# Nanobody design against a Flavonifractor DUF6291 protein

The target is a DUF6291 domain-containing protein from an uncultured Flavonifractor species.

Target sequence: MSREKRPAYFRFFLEACDLISILDVESAGRVIQAVSAYFSDNIEPRDLSKNERTVFNRLGRDVDKSFSDYEAAVTYGKQGADKRHGGRKS

Starting nanobody, numbered sequentially: QVQLVESGGGLVQPRGSLRLSCAASGFTSDIYLVSWYRQAPGKEREMVSTIELELDLINYSDSVKGRFTISRDNAKNTVYLHMNSLKPEDTAVYYCNAKSRSEGPWGQGTQVTVSS

Predicted complex (target, then binder):
């Protein structure tokens, strides 16, 4: 995805704080780095343990949500602009 | 509102076993995390074990790893702590805590006494 046409952030919910707390410090670090690389560069991690992969997959859904919300907002903005330009007919 | 009731505590000999129960009632549908804590006389409360309920992620403190097991029964809205190979240092009041998006209630506690 183009760097200029993508979400600038994803949401880190309170439940995610508890998920990270279940992991030890090294595992939490690996997961946060993996989530960052996934959000920033669409990189799929390859070397996560079972628990790390589980937490990564859960946080990855929040990343995926940020992309779908961005696409919805772009679509809504375009529809609103089309209606404003089309307002000359009403 | 969620209410928690612990049960299953008691007096047990060293190397014995107990199963504690944390039964939840009320609006339990959005509980996502349940933890067992314990507090011995004159000591700070400490985490024993945690289960995250959507993903079944489980953690144990180092002092209980290999001896204690956390599990759940969704039909009964109950989380268990299976305690094996008990030691006198496990003597404490055991509390459960639940977390949801809106609240984090505690139970009243159940006493476990391991006497040599």
């Amino acid at each position: 995805m183009s760097r200029e046409k993508r979400p600038a952030y994803f949401r880190f919910f309170l439940e995610a704080c508890d998920l990270i707390s279940i992991l030890d410090v090294e595992s939490a670090g690996r997961v946060i780095q993996a989530v960052s690389a996934y959000f920033s560069d669409n990189i799929e991690p390859r070397d996560l343990s079972k628990n790390e992969r589980t937490v990564f997959n859960r946080l990855g859904r929040d990343v995926d949500k940020s992309f779908s919300d961005y696409e919805a907002a772009v679509t809504y903005g375009k529809q609103g602009a089309d209606k404003r330009h089309g307002g000359r007919k009403s | 509102q969620v209410q928690l009731v612990e049960s299953g505590g008691g007096l047990v000999q060293p190397r014995g076993s107990l199963r504690l129960s944390c039964a939840a009632s009320g609006f339990t549908s959005d509980i996502y995390l349940v933890s067992w804590y314990r507090q011995a006389p004159g000591k700070e409360r400490e985490m024993v074990s945690t289960i995250e309920l959507e993903l079944d992620l489980i953690n144990y403190s180092d002092s209980v790893k290999g001896r204690f097991t956390i599990s759940r029964d969704n039909a009964k809205n109950t989380v268990y702590l299976h305690m094996n190979s008990l030691k006198p240092e496990d003597t404490a009041v055991y509390y459960c805590n639940a977390k949801s998006r809106s609240e984090g209630p505690w139970g009243q506690g159940t006493q476990v006494t391991v006497s040599s």

All structures here are computed, and each substitution's effect is inferred from a model's assessment of the interface, not measured.

## CDR2 and the neighboring loops

Q: In the binder's CDR2, L57 rests against target I22, N51 and T54. What does L57G do?

A: It brings a large predicted loss, and the starting design remains the current lead. The model cannot place the binder reliably. Glycine has no side chain, so a nonpolar contact between two parts of the target is probably lost.

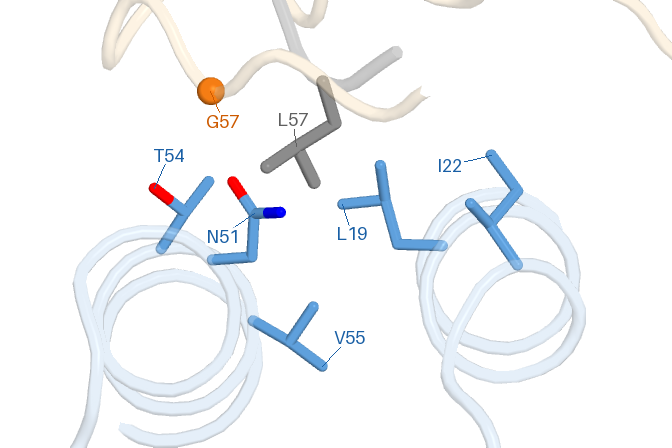
L57G near target I22, N51 and T54, with the old side chain gray, the new one orange and target residues blue. Each close-up shows one of several predicted models, with close polar atoms joined by dashes; a bond that most other predictions lack is treated as absent in the text.

Q: Binder L57 has those same contacts, N59 touches target I22, and R101 in CDR3 forms a salt bridge with target E15. How does L57F with N59S and R101K fare?

A: Predicted affinity decreases, again without a trustworthy pose. Phenylalanine may be too bulky, but no substitution can be blamed individually.

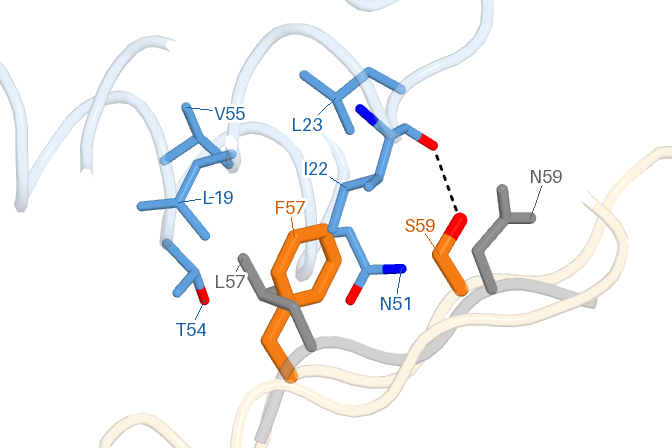
L57F and N59S near target L19, I22, N51 and T54.

Q: In CDR1, binder Y32 lies against target E15 and D18 and hydrogen-bonds to D18. What follows from Y32H?

A: The prediction hardly moves, and tyrosine stays. Histidine keeps the D18 contact and hydrogen bond, while both it and binder R101 lose E15. Binder L57 also reaches target V55. Contact with E15 may therefore matter little.

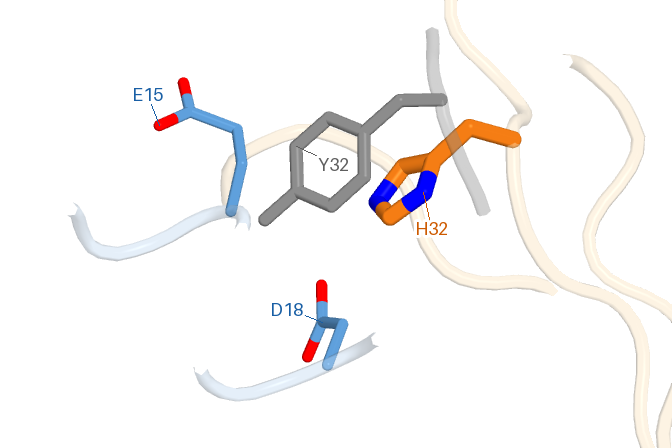
Y32H beside target E15 and D18.

Q: What happens when L57T replaces the binder leucine touching target I22, N51 and T54?

A: This variant is far less likely to bind, by the model, which finds no dependable arrangement. Threonine is shorter and carries a hydroxyl, probably a poor match for a site bordered by target I22.

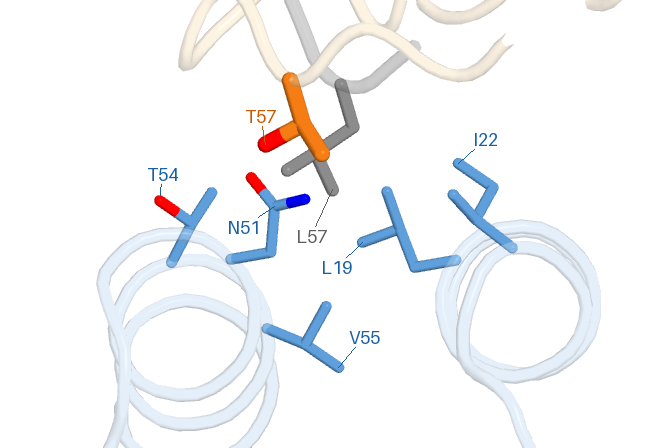
L57T near target L19, I22, N51, T54 and V55.

Q: Binder N59 sits against target I22. What is the effect of N59D?

A: Predicted affinity is about the same, so asparagine stays. Aspartate only grazes I22, while binder E54 gains a salt bridge with target R61. These changes may offset each other, or both may be minor.

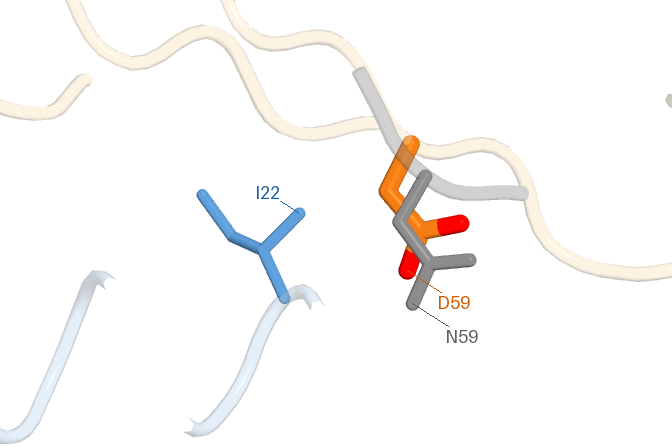
N59D beside target I22.

Q: Binder E52 touches target L19 and I22, L57 touches I22, N51 and T54, and I58 has no steady contact. What do E52H, L57V and I58D do together?

A: They yield a predicted gain, and all three enter the current lead. H52 retains L19 and I22, V57 touches I22 and N51, and the backbone of D58 hydrogen-bonds to N51. Binder R101 loses its salt bridge with target E15. Removing a charge beside nonpolar residues and seating the loop closer to N51 could both help, though this variant cannot separate them.

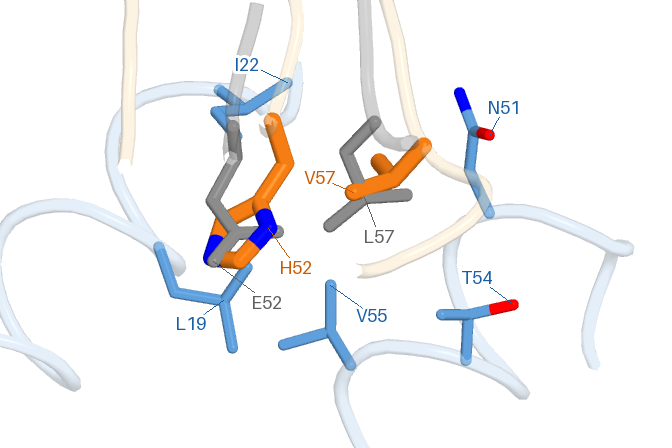
L57V and E52H near target L19, I22, N51 and T54.

## CDR1 and the CDR2 turn

Q: Binder L33 nestles against target D18 and I22. What does its isomer do in L33I?

A: Isoleucine is predicted to stabilize the complex and joins the current lead. It touches the same residues, and binder D58 gains another hydrogen bond to target N51. Branching nearer the backbone may subtly improve how the binder sits.

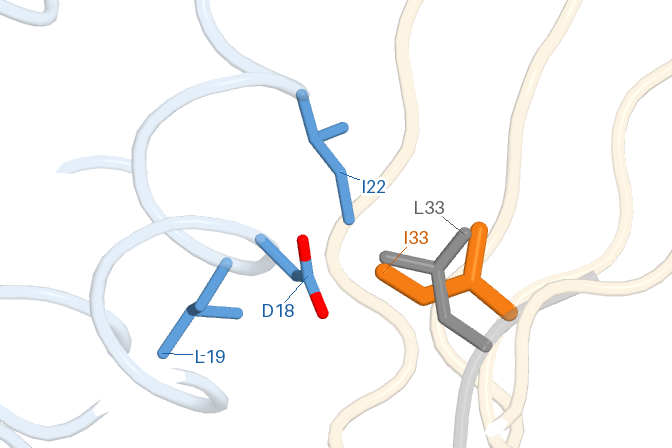
L33I beside target D18, L19 and I22.

Q: Binder D56 only brushes target N51. Does D56F change anything?

A: There is no appreciable predicted change, and it is not kept. The ring makes equally little contact, so it probably finds no surface to cover.

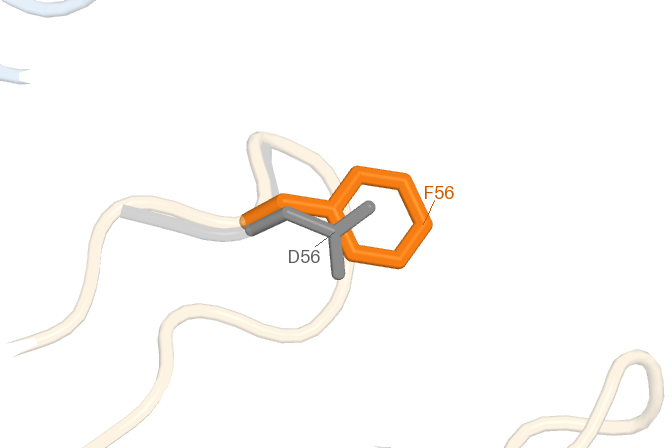
D56F, with no target residue close enough to be drawn.

Q: Binder D58 hydrogen-bonds to target N51, partly through its backbone. How does D58P fare?

A: Predicted affinity falls sharply. Proline scarcely meets I22 or N51, and binder V57 loses target L19 and I22. Lacking a backbone NH and restricting the chain's shape, proline probably disrupts both the hydrogen bonding and its neighbor's fit.

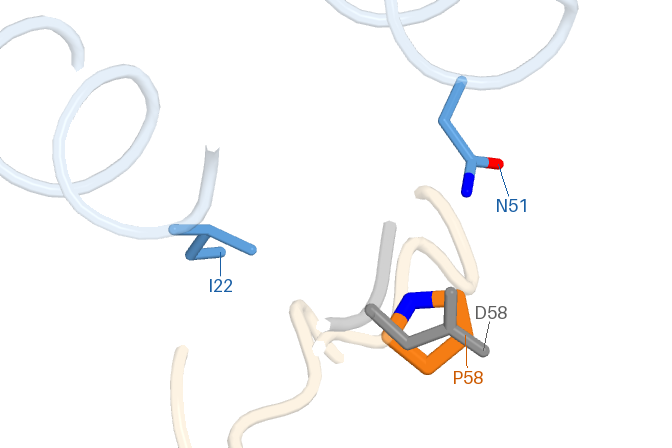
D58P near target I22 and N51.

Q: Binder D56 still lies at the fringe of target N51. What about D56G?

A: The variant is more likely to bind, by the model, and becomes the current lead. Glycine hardly touches N51 either, so contacts do not explain the gain. Since phenylalanine also removed the charge without benefit, glycine may help by letting the turn adopt a favorable shape.

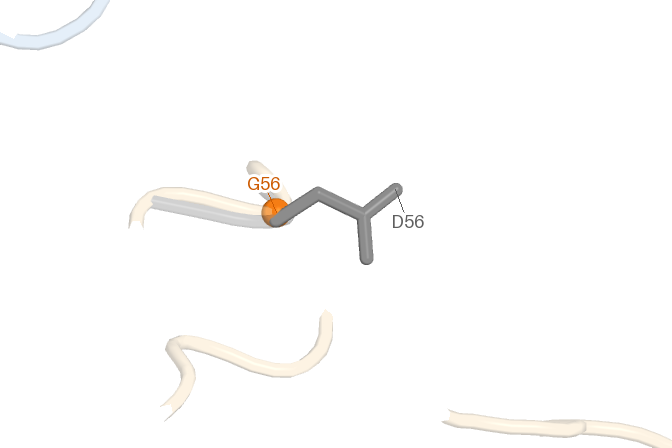
D56G, with no target residue near enough to be shown.

## The polar rim and the CDR1 edge

Q: In the current lead, binder N59 touches target I22 and hydrogen-bonds to its backbone and to D24. Binder K99 and R101 form salt bridges with target D18 and E15, respectively. What comes of N59G, K99H and R101Y?

A: The model sees little difference, and the current lead stands. G59 and H99 make only glancing contact with I22 and D18, and binder H52 loses I22. Y101 lies against E15 and hydrogen-bonds to it, which may compensate. Neither salt bridge appears indispensable in this combination.

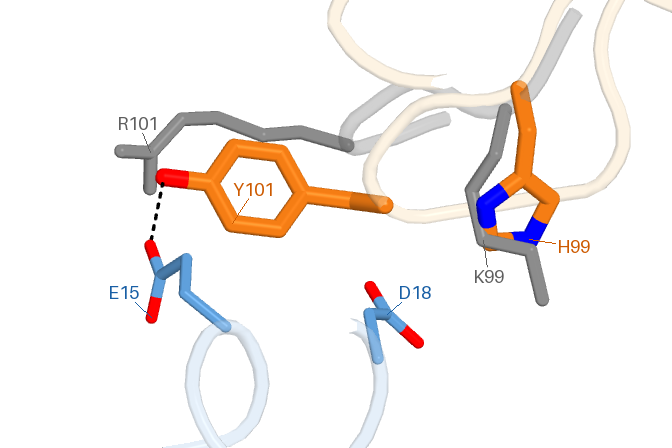
R101Y and K99H beside target E15 and D18.

Q: Binder T28 in CDR1 has no steady contact with the target. What does T28I do?

A: Predicted affinity stays level, and threonine is retained. Isoleucine makes no lasting contact either, suggesting that this position lies outside the interface.

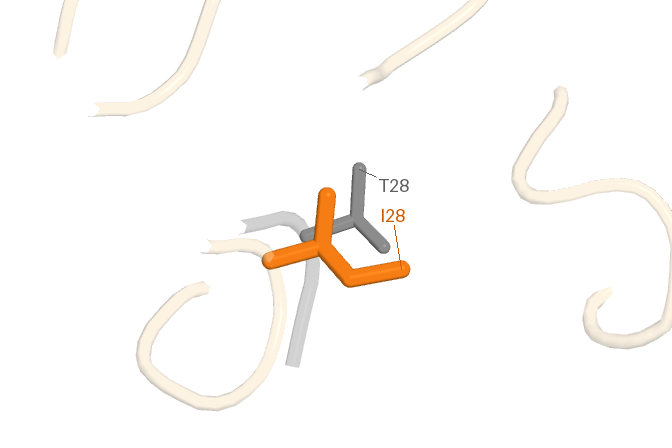
T28I, with no target residue close enough to be drawn.

Q: Binder N59 engages target I22 and D24, K99 pairs with D18, and R101 with E15. How do N59T, K99S and R101I fare?

A: Together they are predicted to destabilize the complex severely. T59 touches I22 without the hydrogen bonds, and S99 and I101 make no steady contact. Binder V57 loses target L19, and framework K65 loses its salt bridge with target D24. Giving up so many polar contacts without replacement is a plausible cause.

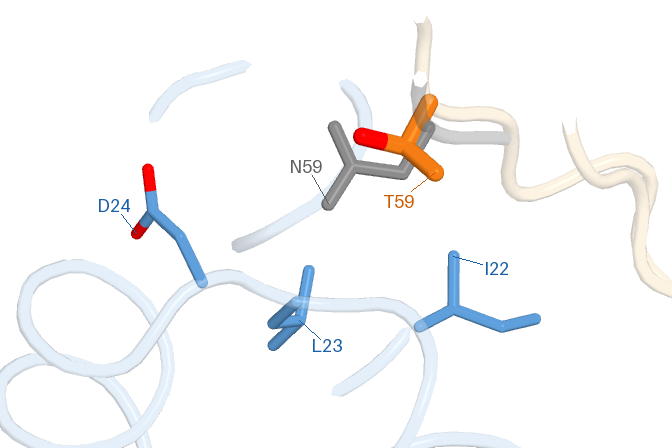
N59T near target I22, L23 and D24.

## The nonpolar patch and its borders

Q: Binder V57 now contacts target L19, I22, N51, T54 and V55. What does the reversion V57L do?

A: The result is a large predicted loss. Leucine keeps those contacts except T54, but binder D58 loses a hydrogen bond to N51. The longer side chain probably shifts the loop. This isolates valine's advantage over leucine in the current lead.

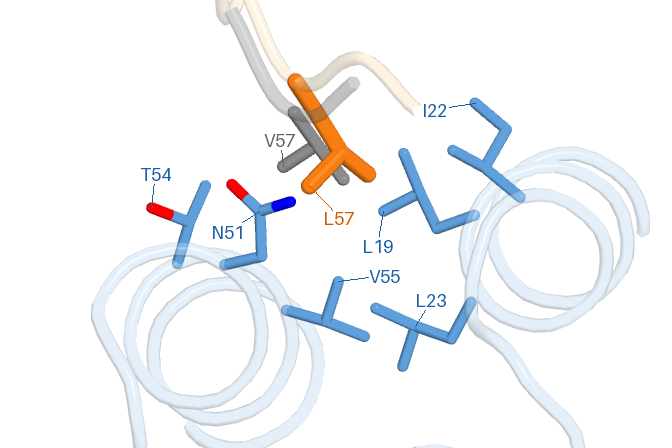
V57L among target L19, I22, N51, T54 and V55.

Q: Binder I33 touches target D18 and I22, V57 sits among L19, I22, N51, T54 and V55, and R101 pairs with E15. What follows from I33L, V57L and R101L?

A: Predicted affinity drops steeply. L33 retains only D18, L57 only I22 and N51, and L101 has no steady partner. Binder D58 loses its hydrogen bonds to N51. Binder H52 trades I22 for a hydrogen bond to E15, which binder E54 also approaches, bringing like charges together. V57L could suffice to explain the loss, given its effect alone.

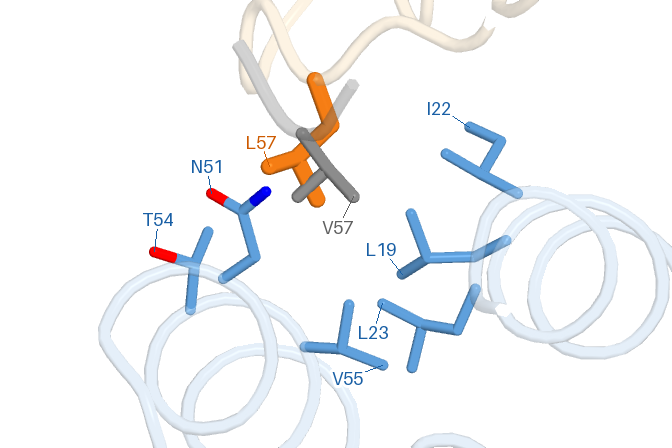
V57L near target L19, I22, L23 and N51.

Q: Binder G56 skims target N51, D58 hydrogen-bonds to it, and N59 engages I22 and D24. What do G56S, D58I and N59D do?

A: The variant is less likely to bind, by the model. S56 remains peripheral, I58 keeps only the backbone bond to N51, and D59 hardly reaches I22. Binder H52 loses I22, and K65 loses its salt bridge with D24. A stiffer turn, lost hydrogen bonds or repulsion between binder D59 and target D24 might each contribute.

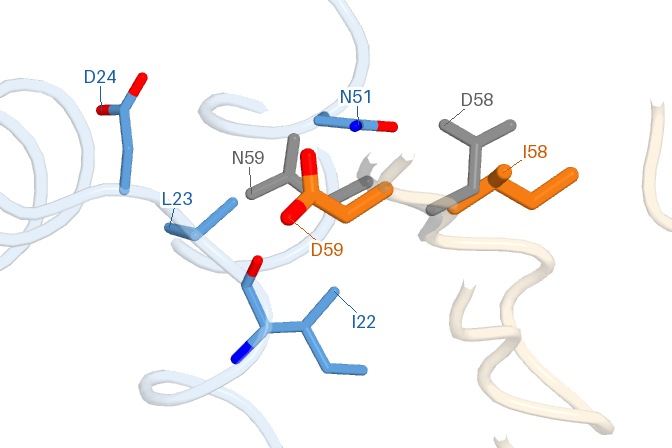
N59D and D58I near target I22, D24 and N51.

Q: Binder T50 leans on target I22. What is the effect of T50V?

A: The prediction is essentially unchanged, so threonine stays. Similarly shaped valine keeps the contact, suggesting that the hydroxyl matters little here.

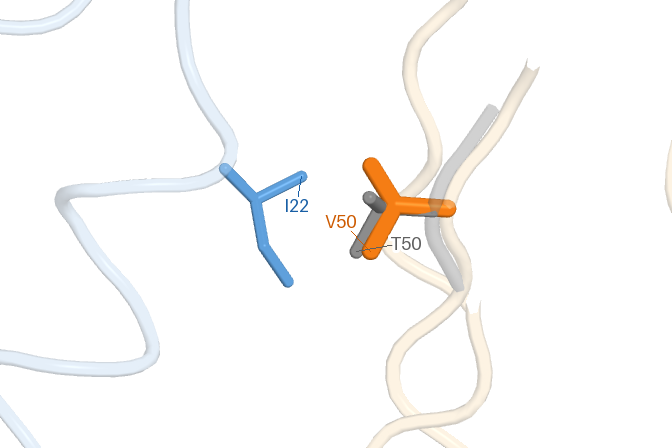
T50V beside target I22.

Q: Binder V57 spans target L19, I22, N51, T54 and V55. How does V57P fare?

A: Proline is predicted to destabilize the complex. It keeps those contacts except I22, while binder N59 and K65 both lose their links to target D24. The ring is compact and nonpolar, but its constrained backbone may misalign the following residues.

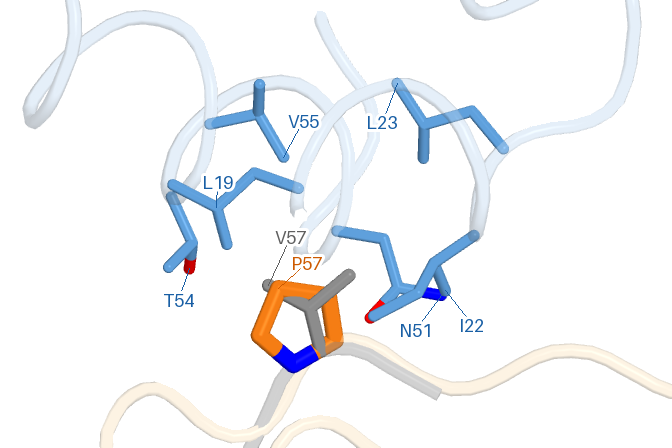
V57P among target L19, I22, N51, T54 and V55.

Q: Binder R101 forms a salt bridge with target E15. What does the charge reversal R101E do?

A: It gives neither a clear predicted gain nor a loss, and arginine stays. Glutamate has no steady target contact, so the salt bridge probably contributes little.

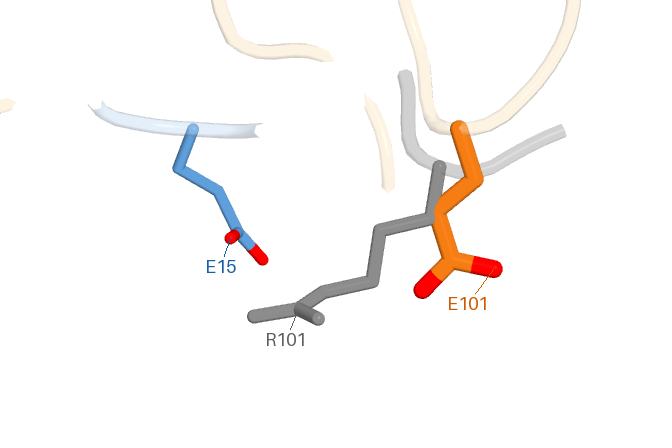
R101E near target E15.

## What the target wants from a binder

The best design carries L33I, E52H, D56G, L57V and I58D. It is far more likely to bind than the start, by the model, although its predicted interface is only moderately confident.

Final sequence: QVQLVESGGGLVQPRGSLRLSCAASGFTSDIYIVSWYRQAPGKEREMVSTIHLELGVDNYSDSVKGRFTISRDNAKNTVYLHMNSLKPEDTAVYYCNAKSRSEGPWGQGTQVTVSS

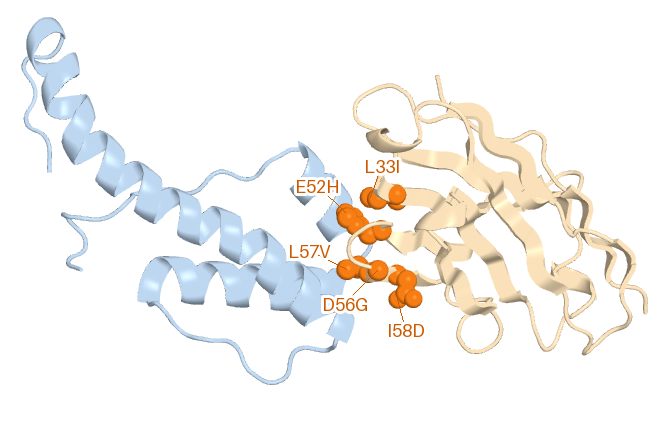
The final complex, with the target pale blue, the binder pale orange and side chains that differ from the start as orange spheres.

The predictions favor close coverage of target L19 and I22, mostly by CDR2. Binder position 57 does best with compact, nonpolar valine, and position 33 prefers isoleucine to leucine. H52 and L55 also cover this patch, though neither was tested alone, and position 50 accepts threonine or valine. Next to the patch, the model favors glycine at 56 and a residue at 58 able to hydrogen-bond to target N51, as aspartate does.

At the rim, binder Y32 and K99 meet target D18, while N59 and K65 meet target D24. The predictions favor keeping some polar partners along this acidic edge, although several are replaceable and the charge at binder 101 matters little. They argue against glycine, threonine, leucine or proline at 57, proline at 58, and stripping the polar contacts from 59, 99 and 101 all at once.